The target was a DUF541 domain-containing protein.

Target sequence: MTRALGRGCAALLLALCAPWATAQVNALPSLPHLLVKGDATRDVVPDRFTVSITLSALDMQPEVARERVQANLGALLTALKSGGAIAESIDASTFSVQPEHRYESQKRVYQGIRATRQLQVTFPDAEATRAFLAGLPAGEDVQLAGIEPTFSGEAALRGELKAEAMRQTRETAALLARSYGARLGSLYSVSDVAPSFTYGVQAGHWPSSRGRGVPPPPEGPAVIFDAPDAMDSIQVTGSRITPESLAVGTVTIAEHLYAIFLLAD

Starting nanobody, numbered sequentially rather than by an antibody scheme: QVQLQESGGGLVQPGGSLRLSCAASGSTSSINIMGWYRQVPGKERELVATILRSGYENFADSARGRFTISRGNAKNTVYLQMNNLKPEDTAVYYCWSFSFSRTITNTWGQGTQVTVSS

Computed backbone of the complex, before any changes:
Amino acid sequence: MTRALGRGCAALLLALCAPWATAQVNALPSLPHLLVKGDATRDVVPDRFTVSITLSALDMQPEVARERVQANLGALLTALKSGGAIAESIDASTFSVQPEHRYESQKRVYQGIRATRQLQVTFPDAEATRAFLAGLPAGEDVQLAGIEPTFSGEAALRGELKAEAMRQTRETAALLARSYGARLGSLYSVSDVAPSFTYGVQAGHWPSSRGRGVPPPPEGPAVIFDAPDAMDSIQVTGSRITPESLAVGTVTIAEHLYAIFLLAD
Amino acid sequence: QVQLQESGGGLVQPGGSLRLSCAASGSTSSINIMGWYRQVPGKERELVATILRSGYENFADSARGRFTISRGNAKNTVYLQMNNLKPEDTAVYYCWSFSFSRTITNTWGQGTQVTVSS
Repeated sequence: MTRALGRGCAALLLALCAPWATAQVNALPSLPHLLVKGDATRDVVPDRFTVSITLSALDMQPEVARERVQANLGALLTALKSGGAIAESIDASTFSVQPEHRYESQKRVYQGIRATRQLQVTFPDAEATRAFLAGLPAGEDVQLAGIEPTFSGEAALRGELKAEAMRQTRETAALLARSYGARLGSLYSVSDVAPSFTYGVQAGHWPSSRGRGVPPPPEGPAVIFDAPDAMDSIQVTGSRITPESLAVGTVTIAEHLYAIFLLAD
Repeated sequence: QVQLQESGGGLVQPGGSLRLSCAASGSTSSINIMGWYRQVPGKERELVATILRSGYENFADSARGRFTISRGNAKNTVYLQMNNLKPEDTAVYYCWSFSFSRTITNTWGQGTQVTVSS
């Protein structure tokens, strides 16, 4: 009876140690509970304007198409820096070369090779953005793809709004518990994703998207709700801005939280 | 096409002033941005100041507060007024323009030497 199994058993026992158990709170508690939402929003005046520009050229020779795009890029980079763009914000890394066809009379007609480069750049204010775009050519080789107004303090503001949303959930839960003659118990779960329940979700400002048919929780161990309904992220409210419509306005920054609190007697 | 001619460079003492001028000729109605770059030998050209068709002005940090940029009455001439000049401002100054009609083009002048020394 050799004891090679003694060392193997010790190693096997260590390998069989369960991974860290993760607490998963994805189903309604069986105990009395409250579901509450916190919403915190702030309207801010955008102080950054990210412009997306598409450079393209079509030619039968790939090298010619590529070189036209590169020449236009070089000229545009100099103009952006000279026009008051934030130089370190310039991103021109997306580049593609693809054959192009057009359907004519139900036939594919080869058009050549299209070289395309996507350019993003950020301007520090609306005046700089408008002044530059007013001179930007409108044509097939250079196209304005979009303007995204943003706020440079967004990360810090989202932290503040999340803290406010958390405070709101606790205050609302405490108020509801008192109003119905109960005491507020412990936090059961908190999420920035709207919960989905078999008996339905209360209306209004929650995402309507229990999404793409999230299945009901299985019986037994706790179930994690599928994190994304497509619209549960915080969104900057705003429409696409064109050079002609670029005006002083606001963007809305919002944080949403959902909390389940147990009730105590 | 656009052609650019600089003038006004020269030798000046520290603390002095110079006024550079750049005259554009040719297809000047297509010019969207005009301005000035400078180059020290062995280094890349660097932005000094520009003015857009709208009148929007942009300055490098080294020029802000000491230099001003303006257009002439006909809008085809740009001026760089350089005040409180320092030895670090010694460079070849190039007029630059950005034009669009059917294509994007940059145009450079021949350059004018500015020397700041005692």

Every structure and effect on binding described here came from computation, not experiment.

## Mutant 1: T50H and F100I

T50H with F100I was predicted to reduce affinity sharply relative to the starting design, which remained the baseline. In CDR2, T50 had rested against target S82 and hydrogen-bonded to its backbone, while F100 in CDR3 had lain on target P137. The mutant could not be placed reliably, so neither mutation could be singled out.

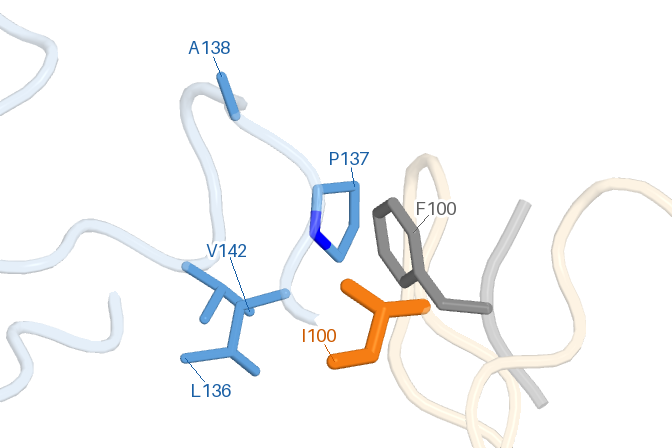
F100I near target L136, P137 and V142, with the old side chain gray, the new one orange and target residues blue. Each close-up shows one of several predicted models, with close polar atoms joined by dashes; the text counts only contacts that most of the models share.

## Mutant 2: Y56S and F100Y

Under Y56S and F100Y, modelled binding was far worse. Serine removed the CDR2 ring that had covered E127, A128 and A131 on a target helix, and tyrosine added a hydroxyl to the ring beside target P137. No trustworthy complex emerged to show which mattered.

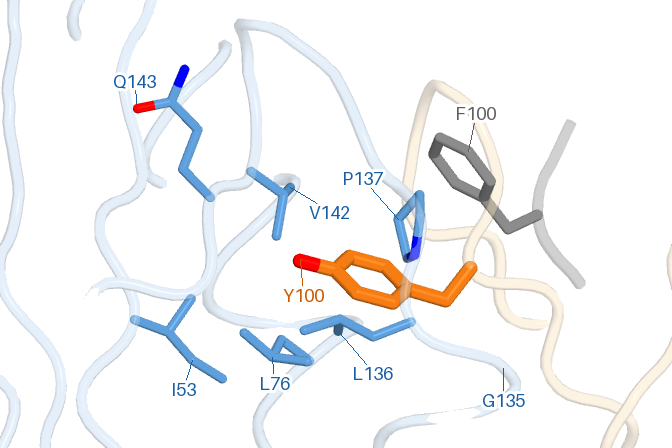
F100Y laid onto the earlier design's pose, near target L76, G135, L136 and P137.

## Mutant 3: N58D and F98I

With N58D and F98I, binding was expected to fall far below the baseline. Binder N58 had hydrogen-bonded to the backbone of target K81 and S82, and binder F98 had covered the target's helical A75 and A79. The new pose was uncertain, but aspartate cannot donate hydrogen bonds as asparagine does, and isoleucine may have covered the alanines less well.

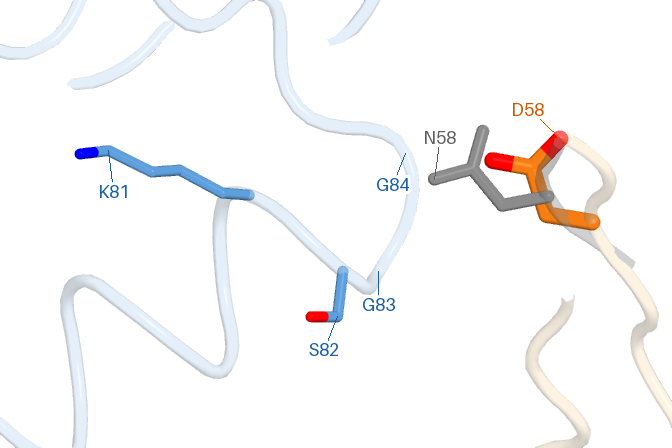
N58D beside target K81, S82, G83 and G84.

## Mutant 4: I104L

The predicted consequence of I104L was stronger binding, and this mutant became the baseline. Isoleucine at this CDR3 position had touched target A75 and V142. Leucine kept V142 but exchanged A75 for N72 and L76 on the same helix, while binder L52 lost its contact with target G83. The two side chains are isomers, so the gain probably came from shape, with leucine's more distant branch fitting better between helix and strand.

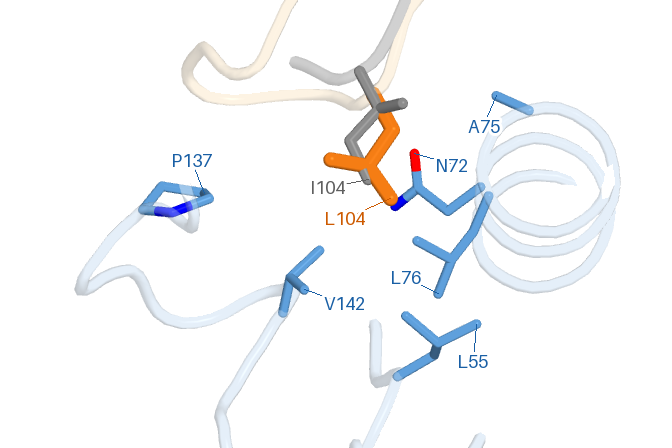
I104L among target N72, A75, L76 and V142.

## Mutant 5: Y56W and F100G

Y56W with F100G was predicted to leave affinity about level with the baseline, and was not kept. Tryptophan retained the tyrosine's contacts and added target G83 and G84. Glycine gave up nearly all the packing that F100 now made on target F132, G135, L136 and P137. Elsewhere, binder N32 and N106 gained hydrogen bonds to the target's G135 backbone and T78, respectively, so gains may have offset losses.

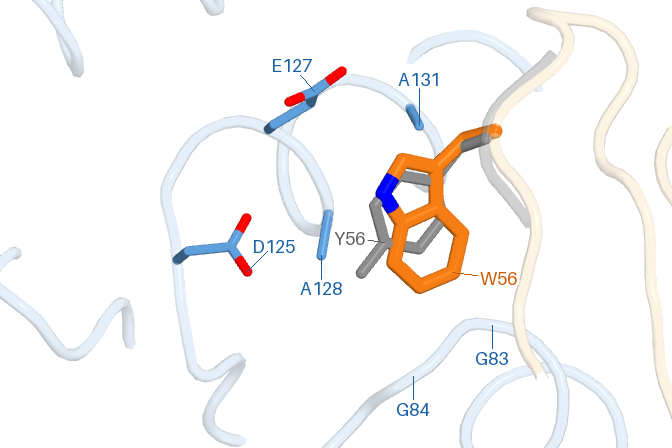
Y56W near target G83, G84, E127, A128 and A131.

## Mutant 6: N106S

Under N106S, computed binding was essentially unaffected, and the baseline kept its asparagine. That CDR3 residue had leaned on target A75, whereas the shorter serine found no lasting partner. The contact apparently contributed little.

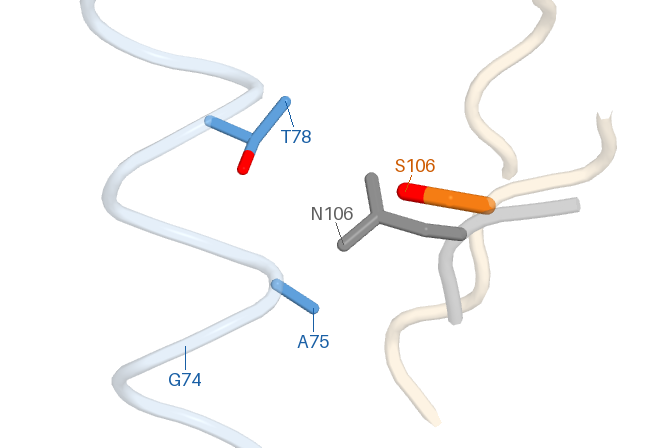
N106S beside target G74, A75 and T78.

## Mutant 7: S54N and N58G

Once S54N and N58G were introduced, binding was expected to drop steeply. Binder position 54 touched target A131 with either side chain, but glycine at 58 lost the hydrogen bonds to the backbone of target K81 and S82. That loss seemed the likelier cause, although N58G was not tried alone.

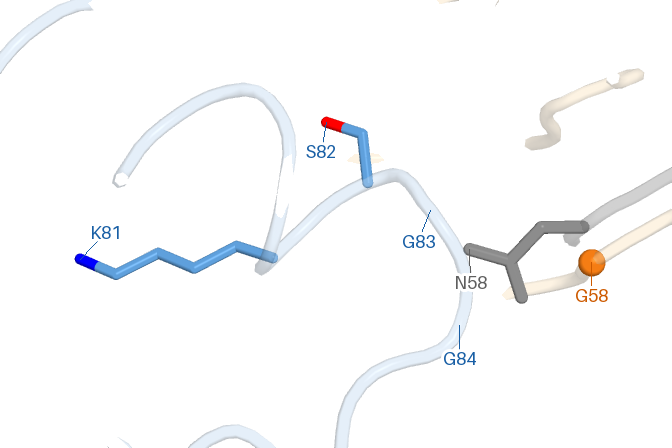
N58G beside target K81, S82, G83 and G84.

## Mutant 8: Y56R and T103S

The modelled result of Y56R with T103S was stronger binding, and both were carried forward. Arginine kept the tyrosine's packing on target A128 and A131 and formed salt bridges with the acidic D125 and E127 nearby. Binder position 103 only grazed target N72, before and after. Binder N32 also gained a hydrogen bond to the backbone of target F132, and binder F100 reached target A134. The charges were complementary, but the gain could not be assigned to them amid these other changes.

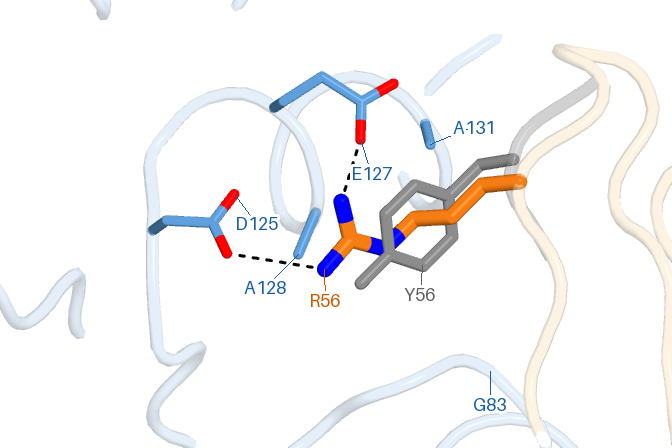
Y56R near target D125, E127, A128 and A131.

## Mutant 9: L52Y and S103P

L52Y with S103P was predicted to enhance affinity, and both joined the baseline. Like leucine, the CDR2 tyrosine sat against target G83, A131 and F132, but it also hydrogen-bonded to the G83 backbone. Proline remained at the fringe of target N72.

The surroundings shifted too. Binder N32 gained hydrogen bonds to the backbone of target A131 and A134, and binder N58 met target G83, while binder I33 and S54 lost packing contacts. Better pairing with the target's backbone, or a CDR3 stiffened by proline, could have explained the gain.

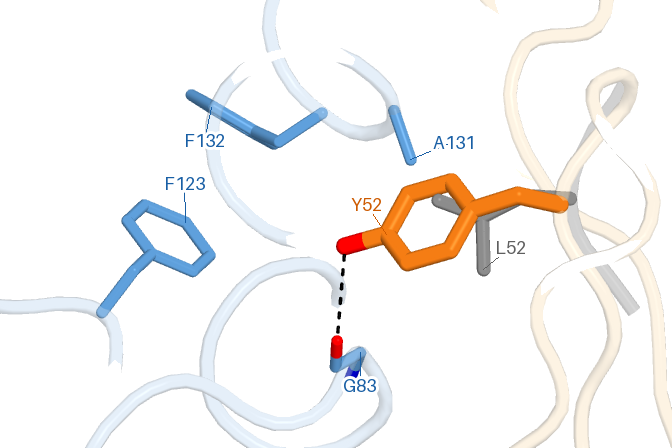
L52Y among target G83, F123, A131 and F132.

## Mutant 10: R102K

Under R102K, predicted binding hardly changed, and the baseline stood. The CDR3 arginine had only brushed target A138 and D141, and lysine made no persistent contact, as one might expect at the edge of an interface.

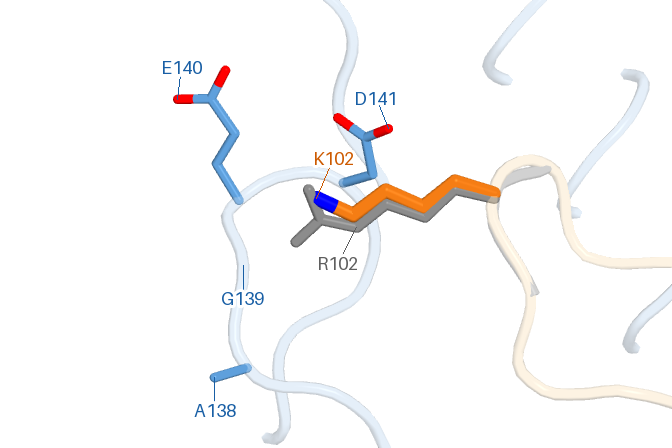
R102K near target A138, G139, E140 and D141.

## Mutant 11: T50Y and P103H

With T50Y and P103H, binding was expected to decrease greatly, and no dependable pose was found. Binder P103 had scarcely reached target N72, whereas binder T50 had sat directly against target S82. Both mutants with a ring at position 50 fared badly, suggesting limited room there, though each carried a second mutation.

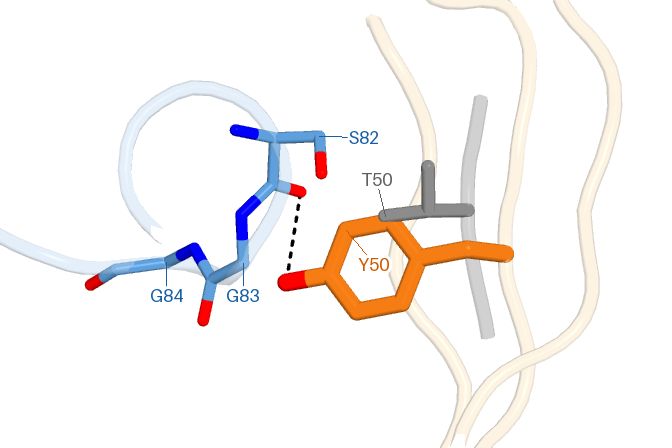
T50Y beside target S82, G83 and G84.

## Mutant 12: R56Y and F100M

The computed consequence of R56Y with F100M was roughly preserved binding, and neither was adopted. Tyrosine replaced the salt bridges with a hydrogen bond to target D125 and packing on D125, E127 and A128. Methionine covered the same target residues as phenylalanine, suggesting that a flexible hydrophobic chain could stand in for the ring. Elsewhere, binder L104 reached target P137, while binder N32 lost its bond to target F132 and binder F98 its contact with target L76.

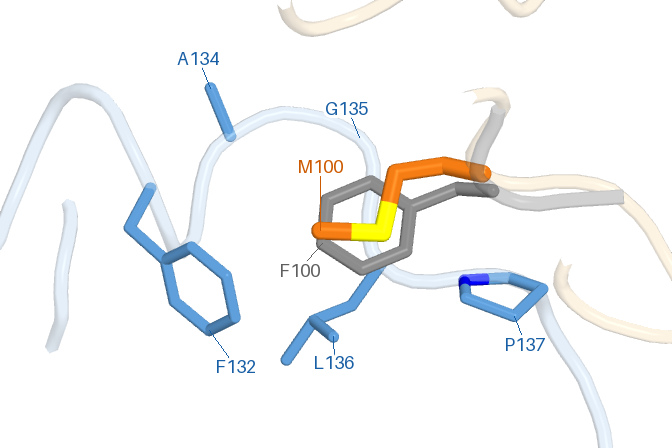
F100M near target F132, G135, L136 and P137.

## Mutant 13: W96F and L104E

W96F with L104E was predicted to reduce affinity severely. Binder W96 had spanned T78, A79 and S82 along a target helix. Binder L104 had nestled against target N72, L76 and V142, its backbone hydrogen-bonded to N72. A smaller ring or a charge in that largely nonpolar site could each have been costly, but the mutant's placement was too uncertain to tell.

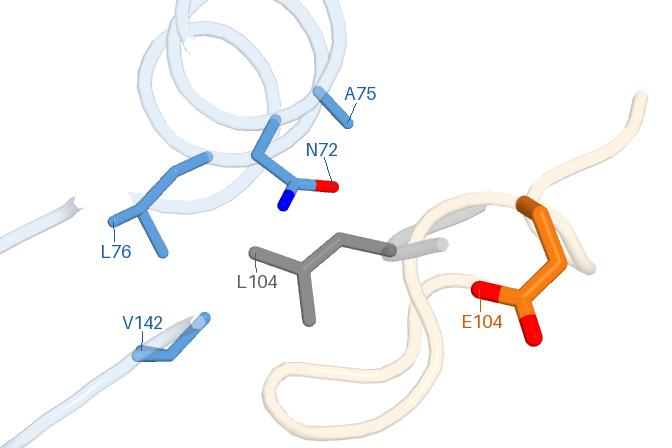
L104E laid onto the earlier design's pose, among target N72, A75, L76 and V142.

## Mutant 14: R56I

Under R56I, modelled binding was about the same, and arginine stayed. Isoleucine lost the salt bridges to target D125 and E127 and touched only A131. The contacts did not explain this tolerance, which argued that the salt bridges were dispensable in this baseline.

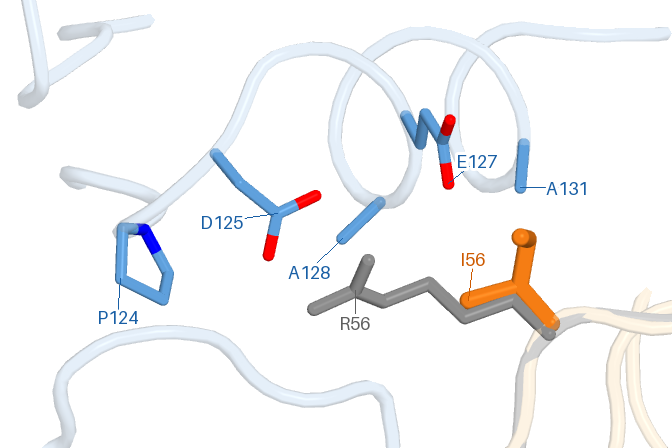
R56I near target D125, E127, A128 and A131.

## The final design and what the predictions favored

The best design was mutant 9, which carried L52Y, Y56R, T103P and I104L relative to the start. It was predicted to bind far better than the starting nanobody, with a confidently modelled interface.

Final sequence: QVQLQESGGGLVQPGGSLRLSCAASGSTSSINIMGWYRQVPGKERELVATIYRSGRENFADSARGRFTISRGNAKNTVYLQMNNLKPEDTAVYYCWSFSFSRPLTNTWGQGTQVTVSS

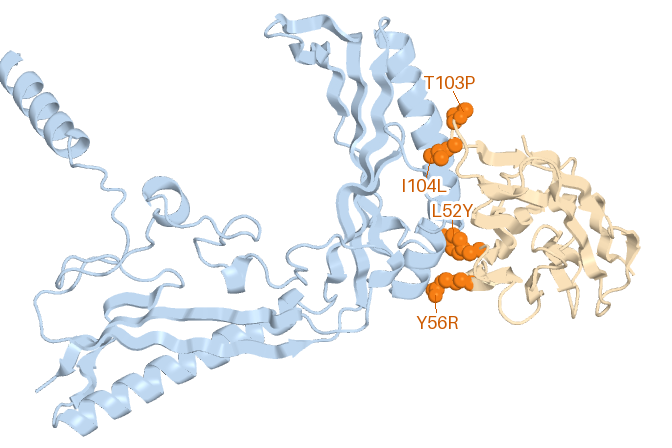
The whole final complex, with the target pale blue, the binder pale orange and side chains that differ from the start as orange spheres.

The predictions favored hydrophobic cover along the target helix from N72 to S82, supplied by the binder's aromatic W96 and F98 and by leucine at 104, the only gain traced to a single mutation. They also favored hydrogen-bonding side chains around target S82 and G83, namely binder Y37, a compact T50, Y52 and N58, while binder N32 engaged the target backbone at A131, F132 and A134.

Binder position 56 accepted several large side chains without needing a charge, and 102 and 106 tolerated conservative changes. Position 100 accepted methionine or even glycine alongside a second mutation, though the pairs containing isoleucine or tyrosine there fared badly. With the caution that the evidence came from double mutants, the predictions argued against bulky rings at 50, losing the amide at 58, shrinking 96 or 98, and placing a negative charge at 104.